# Side-chain replacements in a minibinder designed against FabZ

Target, 3-hydroxyacyl-[acyl-carrier-protein] dehydratase FabZ: MELNNIEIQKIIPHRYPFLLVDKMVEVELGKRGVGIKNVTANEPFFQGHFPGNPIMPGVLMTEALAQVAALICMGLEENKGKLGVFTGIDKCKFRRQVVPGDVLRLEIEMTALRRGIGKAEGKAYVGEELACSASLTFALINPNTDK

Starting minibinder, 94 residues: GSESEEELIKYLPIATAVLIHVFELPDGSILMRVLAFKESDGELSMLPAELMFFKNRKEFEKALKKIKEAFEKRIGFDPDPFLFVSYIYIEKNQ

Predicted complex (target, then binder):
């Protein structure tokens, strides 16, 4: 299953300027998926990170991975109406800088999804080079019961 | 010790980063999650997240300003290049 950016916006509520996933090229609901982010010279976060030396913030690579994981989970019928919130990260390592002109391939494999808790392994690649690896944790919450 | 930590902070572009998820709910209230991170030696760690509720946008904007000021005081320089706010709008189901 593939998703264009308009279809993505129907599944997760993230919007400009921090909807980071441009498209999904593989989705196996509840199990795994592969997303794409084109890293361009026009990204808002390059205004400050860093003047004259644009480098994608590592935290935003983890946010992009989290958005792919949310797409995999929020497409399941049992999660309809819930909100996925990023609650934890572990073993997060950055292996190279990501710069304008790079295309991130964002790979997520779910390792647990039960009782409102999701866990996933995430990897971000530029071509064959690993840029980021992390273990991610999510809570699936009902926004109508939050205070 | 502390001289080497200050030199690393001074010369490395690795900064403590803050990602704020702002969920605007259909009734106009706002749920905010503050995720603070420390990047060191090519690794990223997450500090305990905070979850806050605001009845309206004015109260949220006051709180966001205080968070930016607190972050600046802790890191000793302007946080704007390292603070990322993600606005998430929850539409009401019919």
């Amino acid at each position: 299953m593939e998703l264009n950016n308009i279809e993505i916006q129907k599944i997760i509520p993230h919007r400009y300027p921090f909807l980071l996933v441009d498209k999904m090229v593989e989705v196996e609901l509840g199990k795994r998926g592969v997303g794409i982010k084109n890293v361009t010279a026009n990204e808002p976060f390059f205004q400050g990170h860093f003047p004259g030396n644009p480098i994608m913030p590592g935290v935003l690579m983890t946010e992009a991975l989290a958005q792919v994981a949310a797409l995999i989970c929020m497409g399941l019928e049992e999660n309809k109406g819930k909100l996925g919130v990023f609650t934890g990260i572990d073993k997060c390592k950055f292996r190279r800088q990501v710069v304008p002109g790079d295309v991130l391939r964002l790979e997520i494999e779910m390792t647990a999804l039960r009782r409102g808790i999701g866990k996933a392994e995430g990897k971000a690649y530029v071509g064959e080079e690993l840029a980021c690896s992390a273990s991610l944790t999510f809570a699936l919450i009902n926004p109508n019961t939050d205070k | 010790g502390s001289e080497s930590e200050e030199e690393l902070i001074k010369y490395l572009p690795i900064a403590t980063a803050v990602l704020i998820h702002v969920f605007e709910l259909p009734d106009g209230s706002i749920l905010m999650r503050v995720l603070a991170f420390k990047e060191s030696d090519g690794e990223l760690s997450m500090l305990p997240a905070e979850l806050m509720f605001f009845k309206n946008r004015k109260e949220f904007e006051k709180a966001l300003k205080k968070i930016k000021e607190a972050f600046e005081k802790r890191i000793g320089f302007d946080p704007d290049p390292f603070l990322f706010v993600s606005y998430i709008y929850i539409e009401k189901n019919q």

The binder's four strands covered a largely nonpolar site, including target Phe18, Val59, Leu83 and Phe86 alongside the acidic Glu63. Binder Gly42 and Leu44 formed backbone hydrogen bonds with target Phe94 and Cys92, respectively. All structures and binding changes here were predicted by a computational model, and none was measured.

## 1. F23Y/F53R/F82Y

Predicted binding was essentially unchanged, so the starting design remained the running best. Binder Tyr23 still lay against target Leu83. Position 53 exchanged packing on target Lys147 for a hydrogen bond to the Pro143 backbone, while position 82 kept target Phe50 but lost His49.

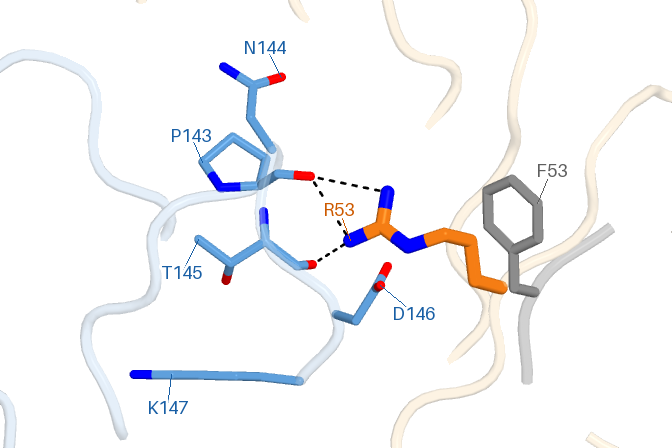
F53R near target Pro143 through Lys147, with the old side chain gray, the new one orange and target residues blue. Throughout, dashed lines are the polar contacts of just the one model drawn; the text follows the consensus of the predictions, so the two can differ.

## 2. F23Y

Alone, this replacement left the modelled interface about as good as before and was not retained. Either ring on the binder's first strand rested on target Leu83, suggesting that the added hydroxyl was tolerated but contributed little.

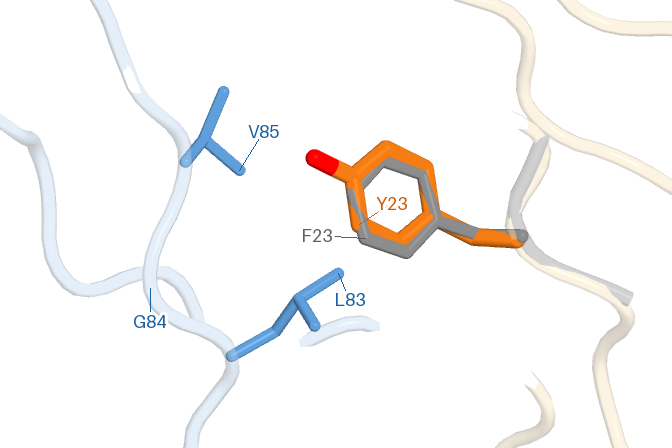
F23Y beside target Leu83, Gly84 and Val85.

## 3. E91P

E91P was predicted to stabilize the complex and became the running best. Neither side chain at this binder loop position made steady contact with the target. Elsewhere, binder Phe82 left target Phe50 for Pro57, Val59 and Leu60, while binder Leu19 and Pro81 lost target Glu63 and Gly48, respectively. Proline may have acted indirectly by restricting the backbone.

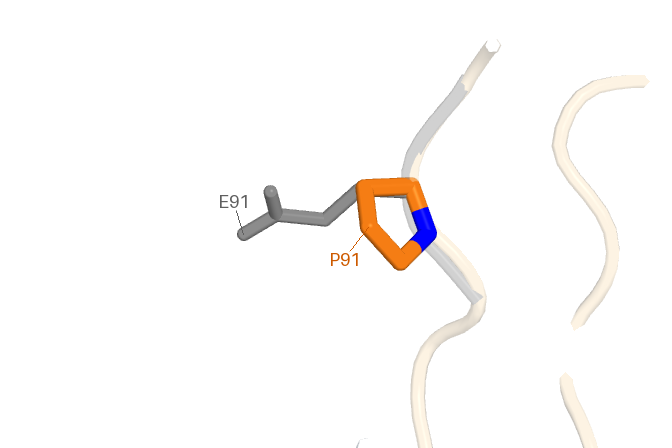
E91P, with no target residue close enough to be drawn.

## 4. F37Y/E43R/D80S

The modelled interface deteriorated, and the mutant was discarded. On the binder's second strand, Tyr37 kept target Val59 but lost Ile89. Binder Arg43 put a positive charge where glutamate had adjoined target Lys93, and binder Ser80 lost a marginal contact with target Phe50. Charge repulsion and a hydroxyl in nonpolar surroundings were both plausible costs.

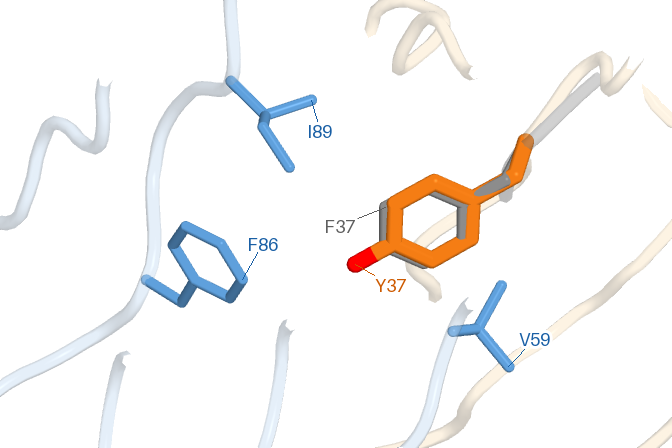
F37Y with target Val59, Phe86 and Ile89.

## 5. A17E/F84L

Predicted binding was much weaker, and neither replacement was kept. Binder Glu17 placed a carboxylate against the hydrophobic target Val59, which alanine had covered. Position 84 shifted from target Phe18 to Pro57 and Leu60, and binder Phe82 lost Pro57, Val59 and Leu60. Burying a charge or removing a ring may have outweighed a new salt bridge between binder Glu43 and target Lys93.

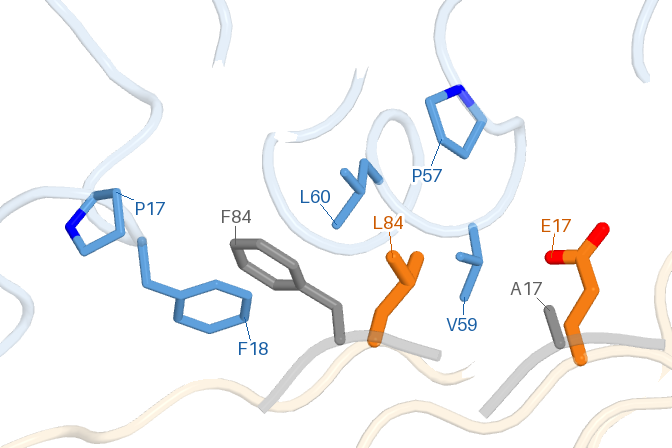
F84L and A17E with target Pro17, Phe18, Pro57, Val59 and Leu60.

## 6. G42M/M46T/F82L

This mutant was predicted to destabilize the complex and was set aside. Binder Met42 preserved the backbone bond to target Phe94. Binder Thr46 traded methionine's packing along target Phe86, Thr87 and Gly88 for a hydrogen bond to the Ile89 backbone. Binder Phe82 had touched target Phe45, His49, Pro57, Val59 and Leu60, whereas leucine made no lasting contact. Reduced nonpolar coverage was a likely cause.

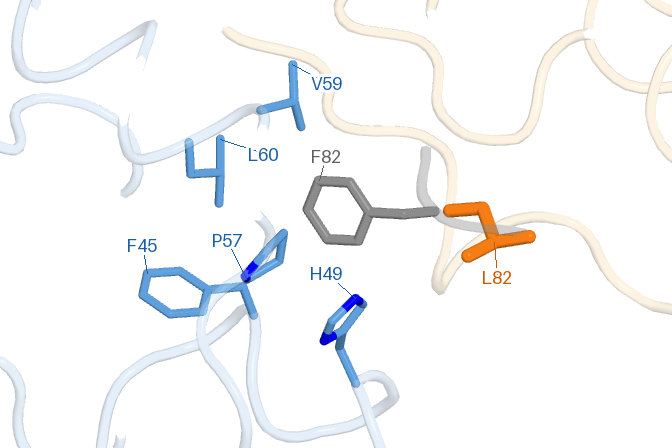
F82L with target Phe45, His49, Pro57, Val59 and Leu60.

## 7. R33N/F53R

The modelled interface improved, making this pair part of the running best. Binder Asn33 gave up target Thr87 but retained Val85 and the hydrogen bond to the Phe86 backbone. Binder Arg53 bonded to the backbones of target Pro143 and Asp146, where phenylalanine had only grazed Lys147. Binder His21 also gained packing on target Glu63 and Phe86, perhaps given room by the shorter residue 33. F53R had already appeared in a neutral mutant, so its own share was uncertain.

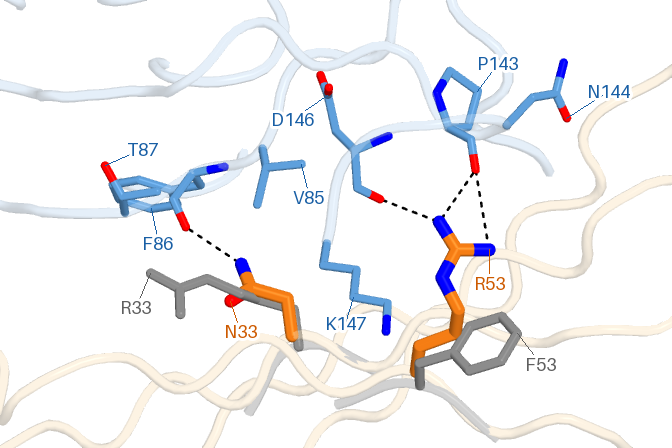
R33N and F53R with target Val85 through Thr87, Pro143, Asn144, Asp146 and Lys147.

## 8. F23L

With F23L, predicted binding was weaker, so phenylalanine stayed. The binder's ring had spanned target Leu83 and Val85, whereas leucine reached only Leu83. Given the earlier tolerance of tyrosine, this patch appeared to need the breadth of a ring.

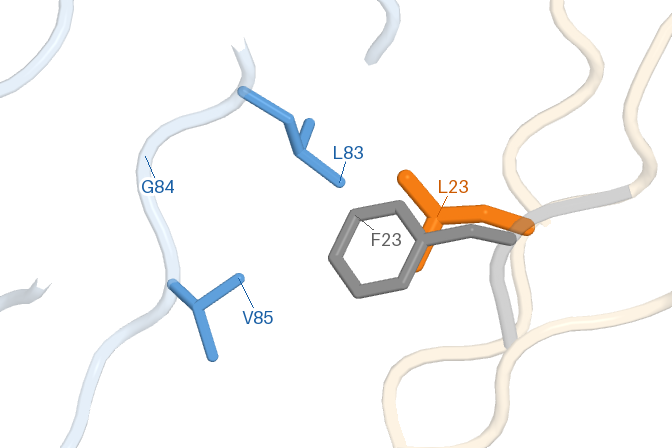
F23L beside target Leu83, Gly84 and Val85.

## 9. F23L/L44P/A49G

These replacements were predicted to destabilize the complex greatly and were dropped. Binder Leu23 again missed target Val85, and binder Gly49 lost target Thr87. On the binder's third strand, Pro44 kept target Phe94 but lost Val59 and Cys92, including the backbone bond to Cys92. The bond between binder Gly42 and target Phe94 also disappeared. Proline lacks an amide hydrogen and probably disrupted this backbone pairing, although it was not tested alone.

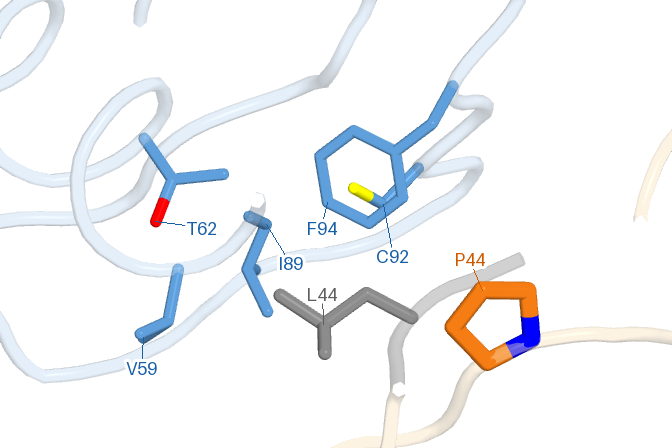
L44P with target Val59, Thr62, Ile89, Cys92 and Phe94.

## 10. A17Y/P48A

Predicted binding was stronger, and both replacements were carried forward. Alanine at binder position 17 had touched only target Val59. Tyrosine also packed against target His49 and Pro57 and hydrogen-bonded to His49, apparently suiting a pocket with both nonpolar and polar features. Binder position 48 had no persistent contact before or after, making Tyr17 the likelier, though unproven, contributor.

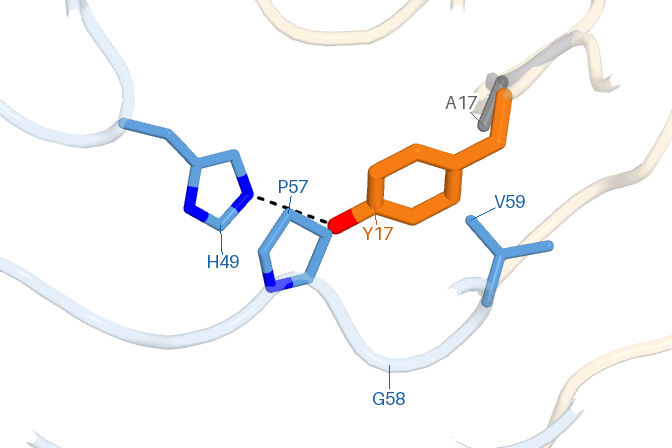
A17Y with target His49, Pro57, Gly58 and Val59.

## 11. F23Y/F82Y/S86A

This combination was predicted to stabilize the complex and became the running best. Binder Tyr23 retained target Leu83 and Val85, while binder Tyr82 kept target Phe50 but lost His49. Binder Ala86 stayed against target Phe18, where a methyl group may have fitted better than serine's polar side chain. Binder Pro79 gained target Gln47, and binder Ile90 lost target Leu83. These small shifts did not clearly explain the gain, and both tyrosines had appeared earlier without net benefit.

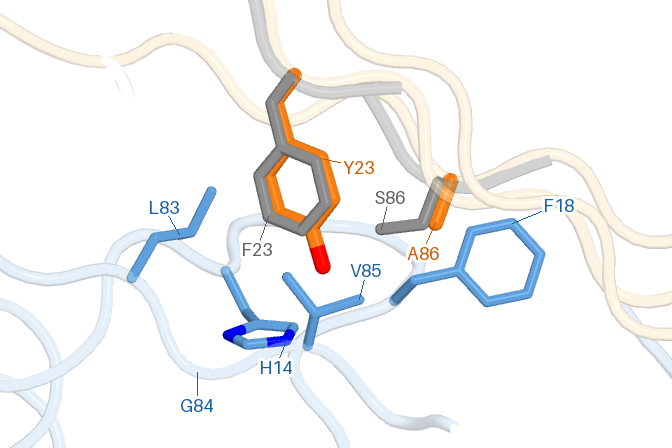
F23Y and S86A with target His14, Phe18, Leu83, Gly84 and Val85.

## 12. L35R/A63V

The modelled interface deteriorated, leaving the running best unchanged. Binder position 35 exchanged packing on target Phe86 for a salt bridge with Glu63. Binder His21 lost its packing on both residues, and binder Asn33 lost its bond to the Phe86 backbone. The ion pair seemingly did not repay these losses, although binder Val63, in a helix and without steady target contact, could also have mattered.

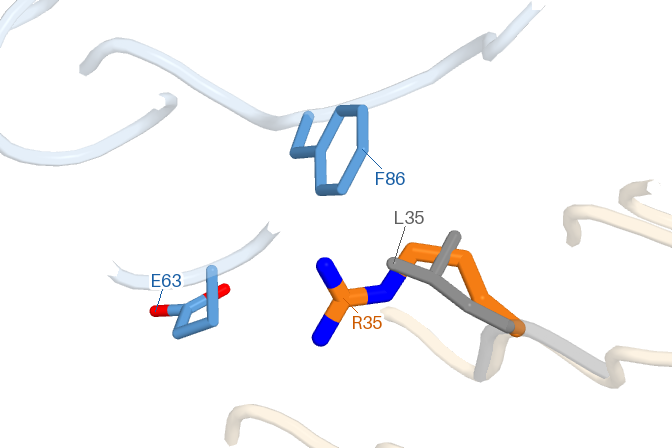
L35R with target Glu63 and Phe86.

## 13. Y23W/F37A

Predicted binding was weaker, and the pair was discarded. Binder Trp23 covered target Leu83 and Val85 as tyrosine had. Binder Ala37 lost the ring's contacts with target Val59 and Ile89, and binder Met46 also left Ile89. The uncovered hydrophobic surface offered the simplest explanation.

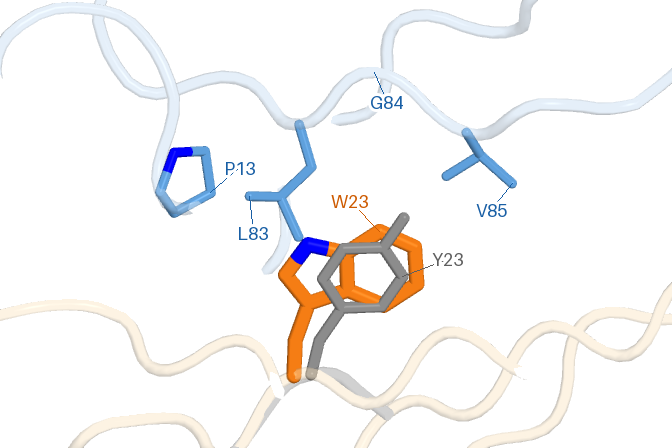
Y23W with target Pro13, Leu83, Gly84 and Val85.

## 14. G1S/F84M

G1S/F84M was predicted to destabilize the complex and was not adopted. The binder's first residue made no steady target contact in either form. On its fourth strand, Met84 kept target Phe18 and Leu60 but lost Pro57 and Val59, suggesting that a flexible chain filled this hollow less well than a ring.

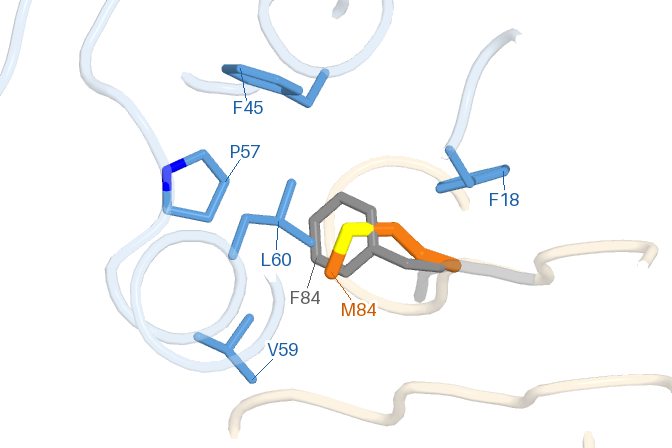
F84M with target Phe18, Phe45, Pro57, Val59 and Leu60.

## 15. L44W/A49L/P81S

The modelled interface deteriorated sharply, and the running best stood. Binder Trp44 preserved the backbone bond to target Cys92 and the packing on Cys92 and Phe94, but lost Val59. Binder Leu49 still touched target Thr87, while Ser81 replaced proline's packing on target Gly48 and His49 with a hydrogen bond to the Gly48 backbone. Binder Glu39, Pro79 and Phe84 lost target Phe94, Gln47 and Phe18, respectively. Added bulk or a looser loop may have unseated the binder.

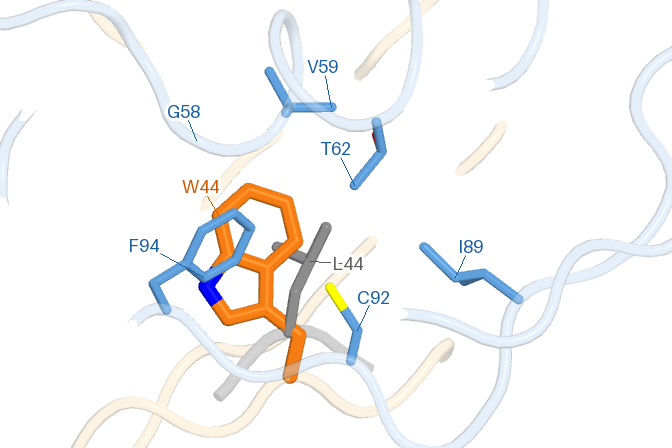
L44W with target Gly58, Val59, Thr62, Ile89, Cys92 and Phe94.

## 16. Y23F/L35M/P81F

Predicted binding was weaker, so these replacements were not kept. Binder Phe23 held target Leu83 but lost Val85, Met35 remained on target Phe86, and binder Phe81 kept target Gly48 while moving from His49 to Gln47. Binder His21 lost packing on target Glu63 and Phe86, and binder Met46 shifted from target Ile89 to Phe86. These scattered changes identified no single cause.

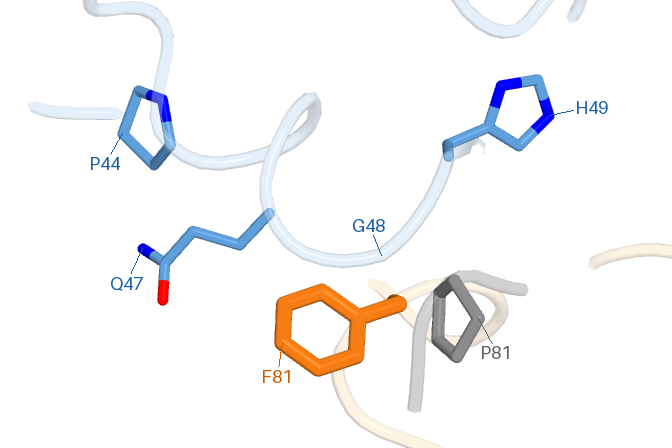
P81F with target Pro44, Gln47, Gly48 and His49.

## The best design and what the predictions favored

Mutant 11 was best overall, carrying A17Y/F23Y/R33N/P48A/F53R/F82Y/S86A/E91P. Its interface was modelled with confidence, and its predicted binding was much stronger than that of the starting design.

Final sequence: GSESEEELIKYLPIATYVLIHVYELPDGSILMNVLAFKESDGELSMLAAELMRFKNRKEFEKALKKIKEAFEKRIGFDPDPYLFVAYIYIPKNQ

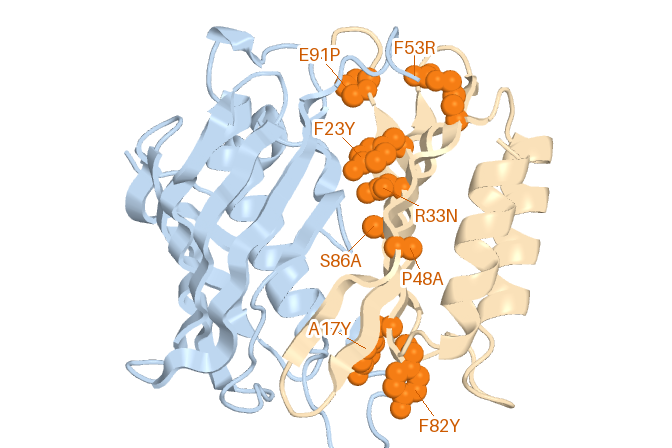
The final complex, with the target pale blue, the binder pale orange and side chains differing from the start as orange spheres.

The predictions favored aromatic coverage of the target's nonpolar patches: binder Phe84 over Phe18 and Pro57/Val59/Leu60, binder Phe37 over Val59 and Ile89, and phenylalanine or tyrosine at binder position 23 over Leu83 and Val85. Binder Leu44 combined moderate bulk with backbone pairing to target Cys92, while binder Leu35 and Met46 covered the target strand from Phe86 to Ile89.

Favored polar groups had defined partners: binder Tyr17 with target His49, His21 with target Glu63, Asn33 with the target's Phe86 backbone, and Arg53 with its Pro143 and Asp146 backbones. Pro91 helped without steady contact, and the best design also kept a ring at binder position 82 and alanine at 86.

The predictions disfavored leucine at binder position 23. Less certainly, because these replacements came in groups, they argued against shrinking the rings at 37, 82 or 84, placing proline or tryptophan at 44, replacing Pro81, or introducing charge at 17 or 35 or a positive charge beside target Lys93.